Designing a nanobody against a thioesterase

The target is a thioesterase from Alphaproteobacteria, possibly a single domain of the protein.

Target sequence: MTRRNVGGLLPAFDQEGWFRSRPITVPREWIDYNGHMNMAYYNRVCDLGVDDLFDHIGIGAAYRDTRNLSIYTAEFHTRFLREVMEGETLIVATQLLDHDEKRLHVFQEVRQADEGWIAATGEGLCLHVDMSGPRVAPFPRDIAKTIAELAERQADLPQPGAAGGQIGISRRPGPARGQS

Starting nanobody: QVQLVESGGGLVQAGGSLRLSCAASGRPLGLYVFGWFRQAQGKEREFVATIRWLSGKAYYTNSVKGRFTISRDDATNTVYLQMNSLKPEDTAIYYCAAAYLSVGRKYNSAGALDYWGQGTQVTVSS

The two are predicted to dock like this:
């Protein structure tokens, strides 16, 4: 398949309730000398994917252009799970794990579009910024309403197992309970 | 920050009814889960009921199911606890509480709530 299916490729909630991005095709420019997507471009894929969510809730590029308000990423945590090749089509699935009056906590899966395997996870803390300062500021009431709707829609999803994970070396051997 | 003020507590005879109110202000309420917790003398604060503001989805501890109803009113920004068929063991200080709605978070313990009112006393005489 070399074309987007506009009806099936528009950002939308998937069957499990994650917000799915448009497809992202991996160009040659993202490939390192080992023939795989360079780790930095996993973050770019996550960023492209969250932009679709931000457009959905009204805090994308037009928001900055018309209201002088924006979203900045303050912290991002990537787990790299599988190598990705030139020409792979990826989808970014996003949950809004948590939020408050001026912050969003998002979790993302970078999925291969056709087969569904997970190439990476991303977990971000995003801040709402009033560009006139700049300064961190509360969401306007209309945006808070769209955030509330997203949070309500996703509240009953299972929390991703990798969410909140600490980088480190595990020293406790943990046999899987009862695997037979 | 959301601000919470309880009212409606008092003395009531067993079998009677009482309606608690929690006036909420300060932030768009659709962002929150609201709840009622209670603390009897000498005991820990325990879960009674919660409601998601936006959807109205409600949860109750087993001992109050069928007797208590949590609700909210958009027009007055108020969370209510209607308490029917009251028993002496319902005697407690009742607290309104709130937290932002998060994925996978359970709101059935006091540690899960971030904002609290001052409490209102309910006394059920036998």
């Amino acid at each position: 398949m070399t074309r987007r299916n506009v009806g099936g490729l528009l950002p939308a909630f998937d069957q499990e309730g994650w917000f799915r991005s448009r497809p992202i095709t991996v160009p040659r420019e993202w490939i390192d000398y080992n023939g795989h997507m360079n780790m930095a471009y996993y973050n770019r894929v996550c960023d492209l994917g969250v932009d679709d969510l931000f457009d959905h809730i009204g805090i994308g590029a037009a928001y900055r252009d018309t209201r002088n308000l924006s979203i900045y990423t303050a912290e991002f945590h990537t787990r790299f799970l599988r190598e990705v090749m030139e020409g792979e089509t990826l989808i970014v699935a996003t949950q809004l794990l948590d939020h408050d009056e001026k912050r969003l906590h998002v979790f993302q899966e970078v999925r291969q579009a056709d087969e569904g395997w997970i190439a990476a996870t991303g977990e971000g803390l995003c801040l709402h910024v009033d560009m006139s300062g700049p300064r961190v500021a509360p969401f306007p009431r209309d945006i808070a309403k769209t955030i509330a709707e997203l949070a309500e829609r996703q509240a009953d999803l299972p929390q991703p197992g990798a969410a909140g994970g600490q980088i480190g070396i595990s020293r406790r051997p943990g046999p899987a309970r009862g695997q037979s | 920050q959301v601000q919470l003020v309880e009212s409606g507590g008092g003395l009531v005879q067993a079998g009677g009814s009482l309606r608690l109110s929690c006036a909420a202000s300060g932030r768009p309420l659709g962002l929150y889960v609201f709840g009622w917790f209670r603390q009897a003398q000498g005991k820990e604060r325990e879960f009674v009921a919660t409601i998601r503001w936006l959807s109205g989805k409600a949860y109750y501890t087993n001992s109050v199911k069928g007797r208590f109803t949590i609700s909210r009113d958009d027009a007055t920004n108020t969370v209510y606890l209607q308490m029917n068929s009251l028993k002496p063991e319902d005697t407690a200080i009742y607290y309104c509480a709130a937290a932002y709605l998060s994925v996978g978070r359970k709101y059935n313990s006091a540690g899960a709530l971030d904002y609290w009112g001052q409490g209102t006393q309910v006394t059920v005489s036998s």

The target's site combines a strand and adjoining loop (Gln95 to Glu101), a helical stretch (Arg141 to Ala155) and the loop that follows (Asp156 to Gln159). Numbering is sequential along each chain, without an antibody scheme. Every structure and effect on binding here is a computed prediction, not a measurement. Substitutions are always in the binder, and each mutant is made from the working design, the best so far.

Problem. Binder Leu54 in CDR2 rests on target Ala148, Glu149 and Glu152, and Leu101 in CDR3 on target Glu152 and Ala155. If L54F/L101Y were the only difference, would predicted binding stay the same?

Solution. No, it would fall sharply. The mutant cannot be placed reliably on the target. Aromatic rings may be too bulky against the helix, though either substitution could be responsible.

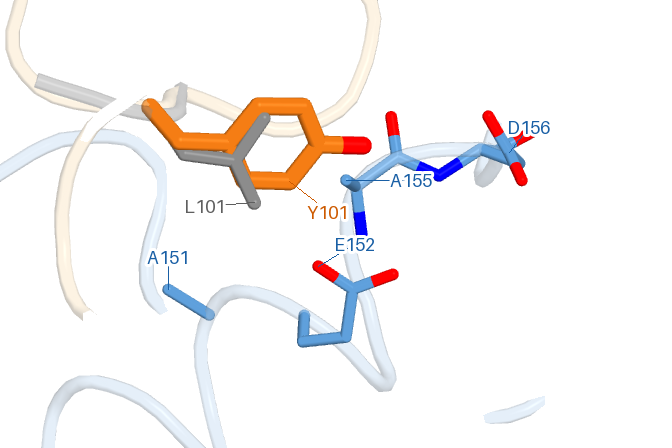
L101Y laid onto the earlier pose near Ala151, Glu152 and Ala155, with the old side chain gray, the new one orange and target residues blue. These views use one predicted model apiece and draw its polar contacts as dashes; the text follows the consensus of the predictions, so the two can differ.

Problem. In CDR1, Arg27 lies against target Glu101 and Pro138, while Gly30 grazes target Ala148. If we introduce R27K/G30F, does predicted binding go down?

Solution. No, it goes up, and this becomes the working design. Lys27 keeps only Glu101, but Phe30 spreads over target Arg141, Ala144, Lys145 and Ala148. Binder Gly104 gains a backbone hydrogen bond to target Leu157, while binder Gln1 loses its bond to Glu101. Covering small alanines and the greasy stems of charged residues plausibly helps, but the credit belongs to the pair.

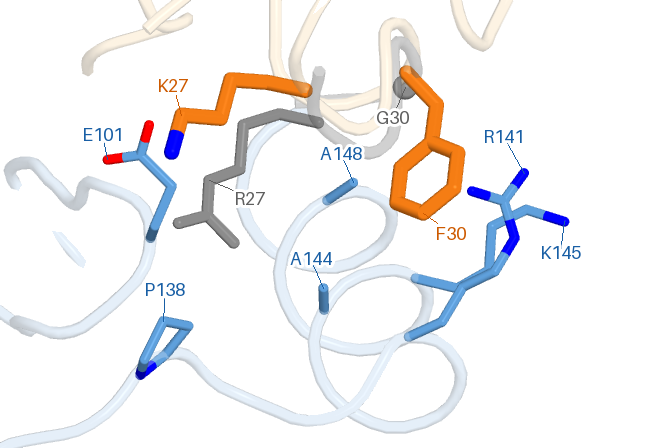
R27K/G30F with target Glu101, Pro138, Arg141, Ala144, Lys145 and Ala148.

Problem. Leu54 now touches target Lys145, Ala148 and Glu149, and Ser102 in CDR3 hydrogen-bonds to target Asp98. Is it correct that L54I/S102T is predicted to outperform the working design?

Solution. Incorrect; it underperforms badly. Both new residues keep the old partners, and Ile54 adds Glu152, so the contacts do not explain the loss. Branching next to the backbone may strain either loop.

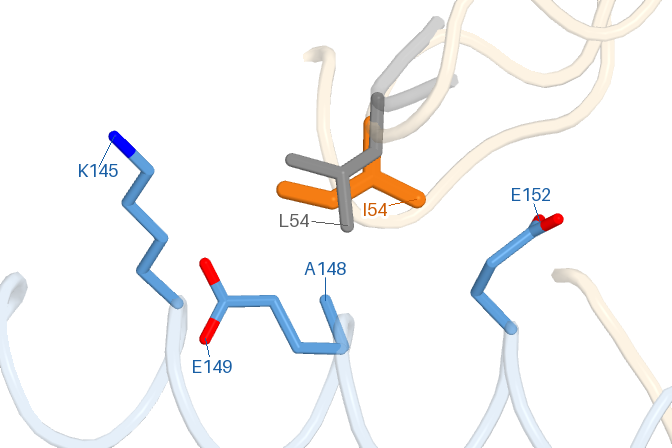
L54I with target Lys145, Ala148, Glu149 and Glu152.

Problem. Arg52 in CDR2 forms salt bridges with target Glu152 and Asp156. Tyr100 in CDR3 leans on target Asp100 and hydrogen-bonds to Glu101. Is the predicted effect of R52K/Y100T enhancing, neutral or detrimental?

Solution. Strongly detrimental. Lys52 touches Glu152 without forming salt bridges, and binder Lys57 loses its bridge to Asp156. Thr100 bonds to target Asp98 instead of Glu101. Positive charge alone seems not to replace arginine's broad, forked tip, although losing the tyrosine may also matter.

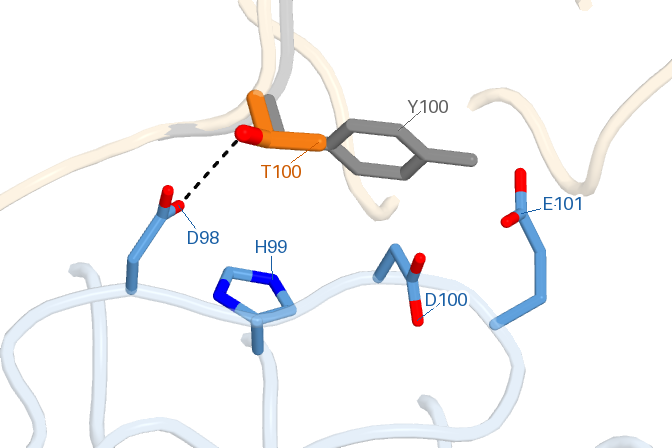
Y100T with target Asp98, His99, Asp100 and Glu101.

Problem. Tyr100 meets target Asp100 and Glu101. Val103 in CDR3 pairs its backbone with target Leu97 and nestles among Leu97, Gln154 and Leu157. Does Y100R/V103R reduce predicted affinity?

Solution. Yes, greatly. Arg100 forms a salt bridge with target Asp98, and Arg103 hydrogen-bonds to target Gln95 and Gln159, but the backbone pairing with Leu97 disappears. New polar contacts probably cannot repay the loss of a close fit.

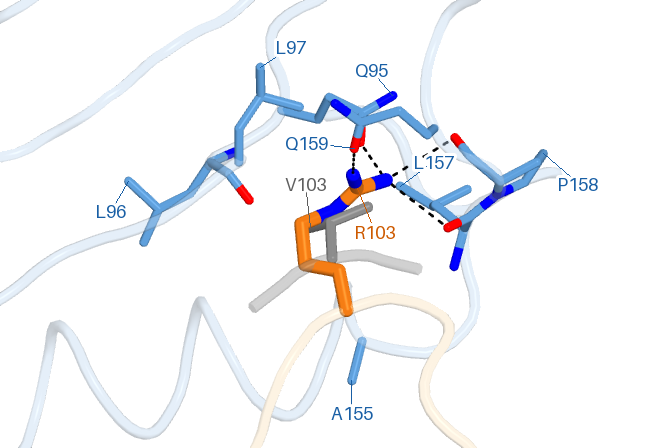
V103R with target Gln95, Leu97, Ala155, Leu157, Pro158 and Gln159.

Problem. Phe30 covers the target helix from Arg141 to Ala148, and Gly104 in CDR3 makes backbone hydrogen bonds with target Ala155 and Leu157. True or false: F30Y/G104A is expected to cost binding.

Solution. True, and heavily. No dependable complex emerges. Glycine may permit a backbone shape or close approach that alanine prevents, but the added hydroxyl at position 30 could also be at fault.

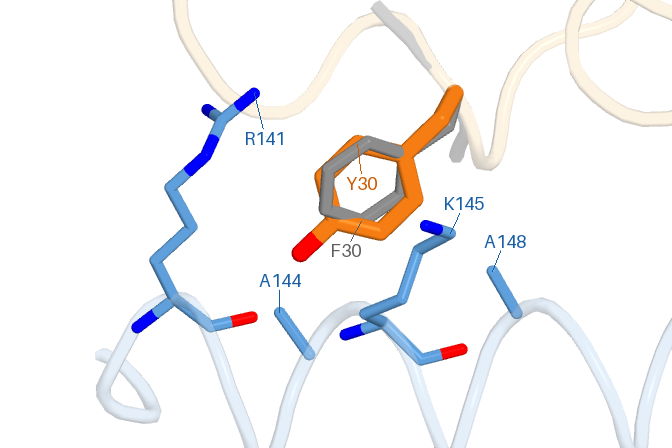
F30Y laid onto the earlier pose near target Arg141, Ala144, Lys145 and Ala148.

Problem. Pro28 in CDR1 only brushes target Arg141, while Phe30 lies across Arg141, Ala144, Lys145 and Ala148. With P28A/F30G, would predicted binding stay the same?

Solution. Yes, about the same, and the working design stands. Ala28 and Gly30 make only faint contact, but binder Leu31 gains target His99 and Ile147. This rearrangement may compensate for the ring. Phe30 is evidently dispensable here, which cautions against crediting it alone for the earlier gain.

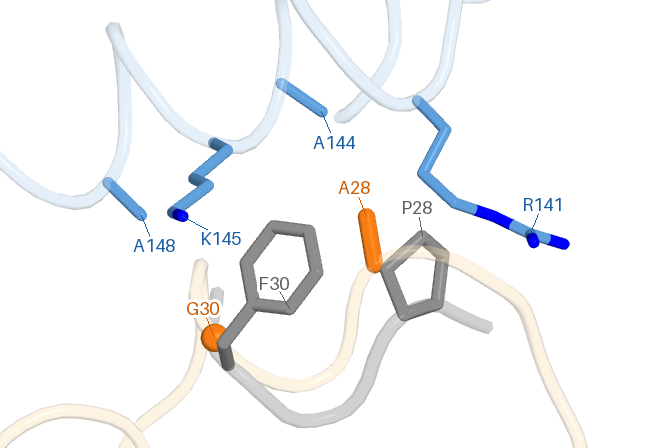
P28A/F30G with target Arg141, Ala144, Lys145 and Ala148.

Problem. Phe30 sits on the target helix, and Ser102 bonds to target Asp98. If we introduce F30H/S102H, does predicted binding go down?

Solution. Yes, it drops steeply, leaving the binder's position uncertain. Since position 30 can do without its ring, crowding at 102 is a reasonable suspect, though a polar histidine at 30 might also hurt.

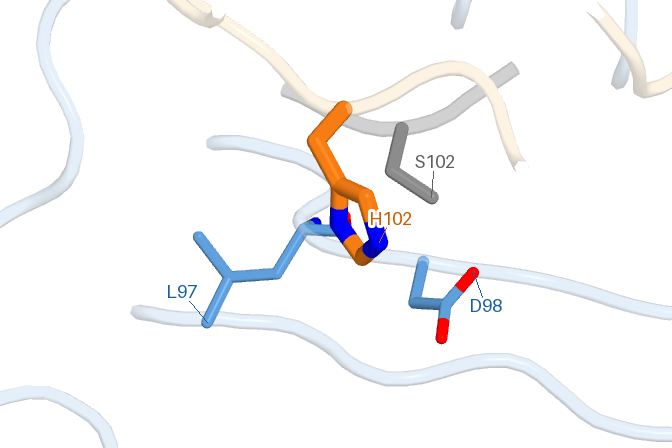
S102H with target Leu97 and Asp98.

Problem. Arg52 bridges target Glu152 and Asp156, and Ser102 contacts target Asp98. Is R52L/S102R predicted to outperform the working design?

Solution. No, it falls far short. Arg102 gains a salt bridge to Asp98, but Leu52 merely rests on Glu152. The forfeited bridges, the bulk at 102, or both probably outweigh the new charge pair.

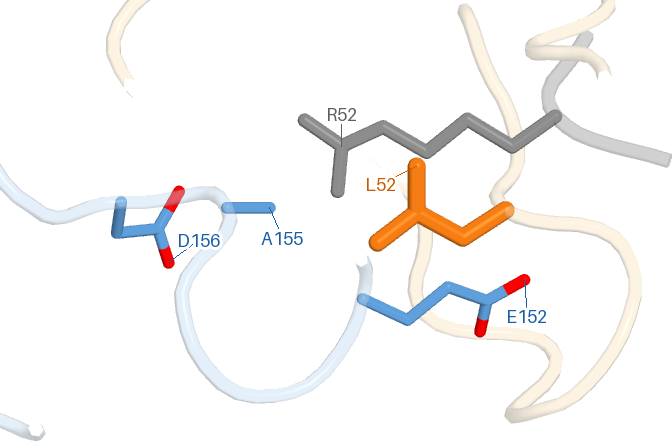
R52L with target Glu152, Ala155 and Asp156.

Problem. Leu54 contacts target Lys145, Ala148 and Glu149, and Tyr100 contacts target Asp100 and Glu101. How would you classify the predicted effect of L54Q/Y100V: enhancing, neutral or detrimental?

Solution. Severely detrimental, with no trustworthy binding arrangement. Glutamine puts a polar group where leucine covered the helix, and valine lacks tyrosine's reach and hydroxyl. Either could undermine the fit.

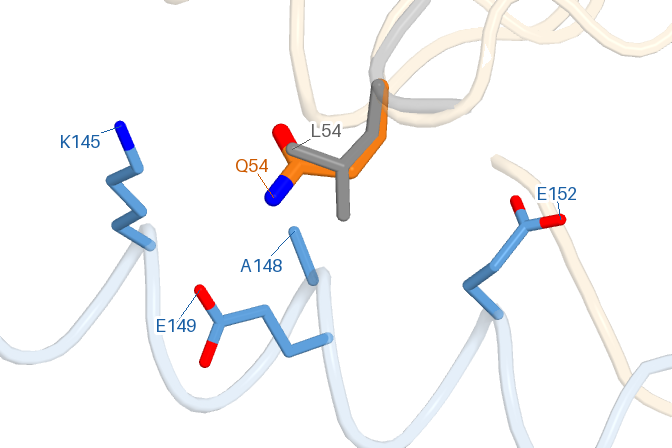
L54Q with target Lys145, Ala148, Glu149 and Glu152.

Problem. Lys27 touches target Glu101, while Tyr32 in CDR1 has no lasting contact with the target. Does K27V/Y32R reduce predicted affinity?

Solution. Yes, by a wide margin. Val27 makes no stable contact, Arg32 just skims target Ala148, and binder Phe30 loses target Arg141 and Lys145. CDR1 appears to shift, perhaps because Tyr32 supports the loop from within.

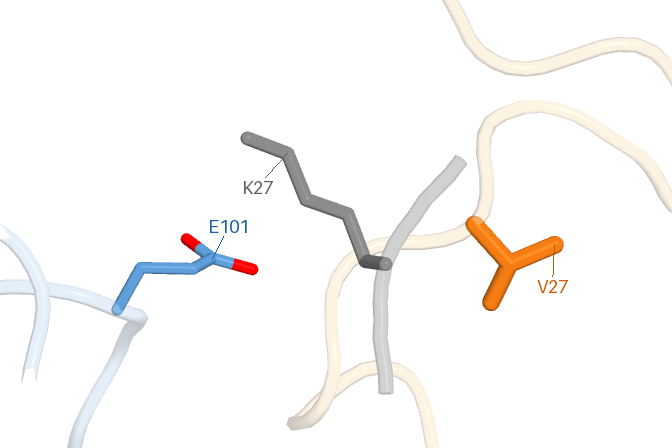
K27V with target Glu101.

Problem. Leu54 lies on target Lys145, Ala148 and Glu149, and neighboring Ser55 hydrogen-bonds to target Glu152. True or false: L54F/S55H is expected to cost binding.

Solution. True; the loss is large and the complex is poorly defined. Both mutants carrying Phe54 behave this way, suggesting limited room, although each has a second substitution.

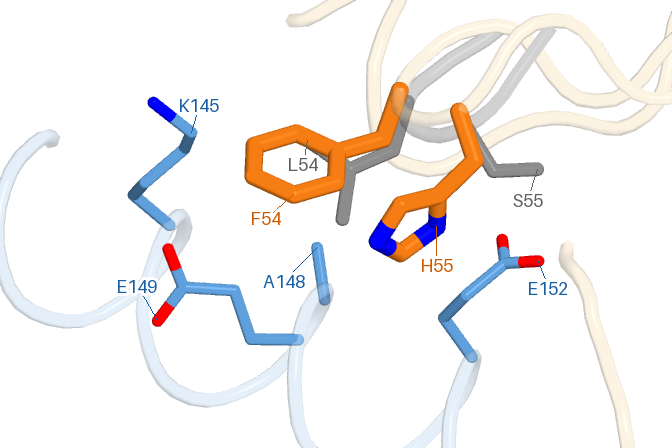
L54F/S55H laid onto the earlier pose near target Lys145, Ala148, Glu149 and Glu152.

Problem. Leu31 in CDR1 touches target Ala144, and Val103 sits among target Leu97, Gln154 and Leu157. If L31F/V103I were the only difference, would predicted binding stay the same?

Solution. No, it would decrease greatly. Phe31 adds target His99, Asp100, Glu101 and Ala148, while Ile103 keeps its partners and adds target Gln95 and Leu96. The contacts offer no clear explanation; crowding, or a ring covering acidic groups, might be responsible.

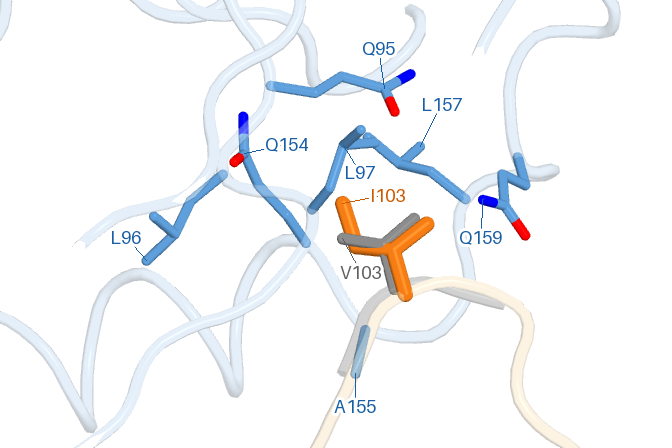
V103I with target Gln95, Leu96, Leu97, Gln154 and Leu157.

Problem. Arg52 pairs with target Glu152 and Asp156, and Val103 lies against target Leu97 and Leu157. If we introduce R52Q/V103D, does predicted binding go down?

Solution. Yes, it plunges, and no convincing complex forms. Glutamine cannot make salt bridges, and aspartate brings negative charge to a leucine-lined spot on an acidic surface. Both are plausible liabilities.

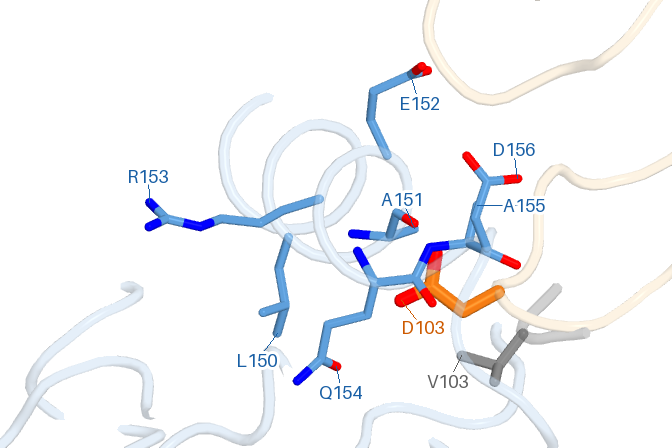
V103D laid onto the earlier pose near target Ala151, Glu152, Gln154, Ala155 and Asp156.

Problem. Leu31 rests on target Ala144, and Ser102 hydrogen-bonds to target Asp98. Is it correct that L31S/S102G is predicted to outperform the working design?

Solution. Correct, and it becomes the new working design. Ser31 and Gly102 touch the target only lightly, yet binder Tyr100 hydrogen-bonds to the backbone of target Glu101, and the backbone of binder Val103 bonds to target Gln159. Smaller residues may let CDR3 settle better, consistent with the poor showing of larger ones at both positions. Neither substitution is tested alone.

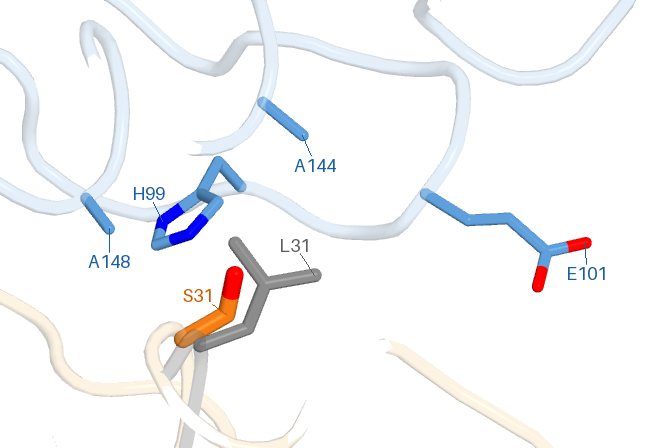
L31S with target His99, Glu101, Ala144 and Ala148.

Problem. Lys27 now has no persistent target contact, and Gly102 grazes target Leu97 and Ala155. Is the predicted effect of K27N/G102W enhancing, neutral or detrimental?

Solution. Strongly detrimental. Asn27 brushes target Arg141 and Trp102 presses on target Asp98, while binder Leu101 loses its backbone bond to target His99, and Val103 no longer rests on Gln159. Bulk at 102 probably displaces its neighbors, though Asn27 may contribute.

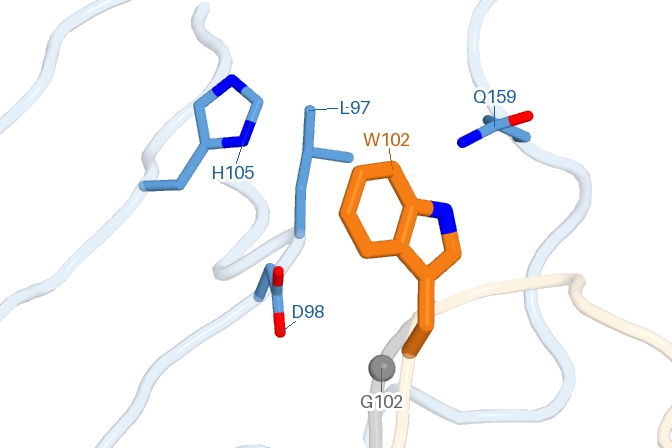
G102W with target Leu97, Asp98, His105 and Gln159.

Problem. Tyr59 in CDR2 lightly touches target Asp156, and Arg105 in CDR3 skims target Asp98 and Gln159. Does Y59I/R105T reduce predicted affinity?

Solution. No, it leaves it about as is, and the working design stands. Ile59 has no regular partner, and Thr105 only brushes target Ala155. Both positions seem peripheral enough to tolerate these substitutions.

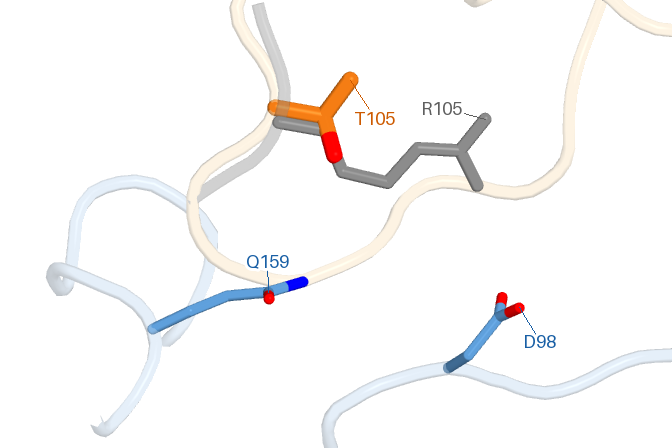
R105T with target Asp98 and Gln159.

Problem. Leu54 covers target Lys145, Ala148 and Glu149. Leu101 covers target Ala151, Glu152 and Ala155, and its backbone bonds to target His99. True or false: L54A/L101M is expected to cost binding.

Solution. True, a great deal. Ala54 scarcely reaches Glu152, and Met101 keeps the backbone bond but loses Ala155. Leucine's shape probably suits this helix better at one or both positions.

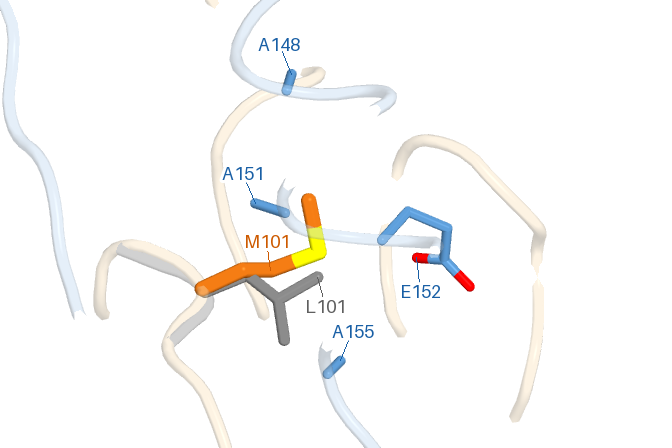
L101M with target Ala148, Ala151, Glu152 and Ala155.

The best design carries R27K/G30F/L31S/S102G. It is predicted to bind far better than the starting nanobody, with a confidently modelled interface.

Final sequence: QVQLVESGGGLVQAGGSLRLSCAASGKPLFSYVFGWFRQAQGKEREFVATIRWLSGKAYYTNSVKGRFTISRDDATNTVYLQMNSLKPEDTAIYYCAAAYLGVGRKYNSAGALDYWGQGTQVTVSS

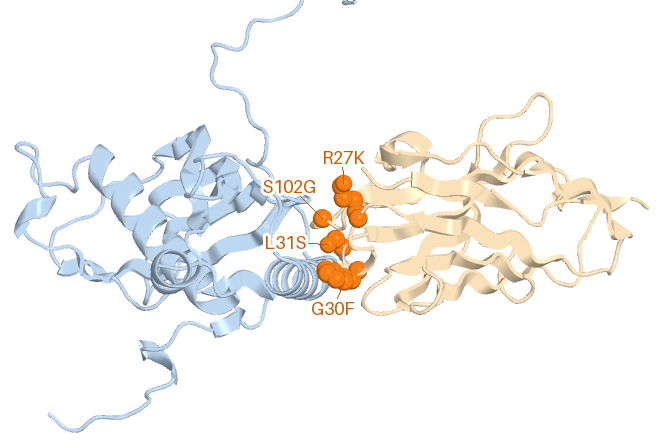
The final complex, with the target pale blue, the binder pale orange and side chains that differ from the start as orange spheres.

Because substitutions come in pairs, preferences at single positions remain inferences. The predictions favor a closely fitted CDR3: Tyr100 against target His99 to Glu101, Leu101 on the helix, a compact Val103 between target Leu97 and Leu157, and Gly104 bonding to the target's backbone. In CDR2 they favor Arg52 and Lys57 facing the acidic patch of target Glu152 and Asp156, Ser55 bonding to Glu152, and Leu54 over target Ala148. Binder Phe30 suits the helix but appears optional, while positions 59 and 105 allow some freedom.

The predictions also favor small residues at binder positions 31 and 102. They argue against bulk there, charge at 103, and replacing Arg52, Leu54 or Tyr100, even with a near relative. On this target, extra contacts appear to be worth less than keeping the loops snugly seated.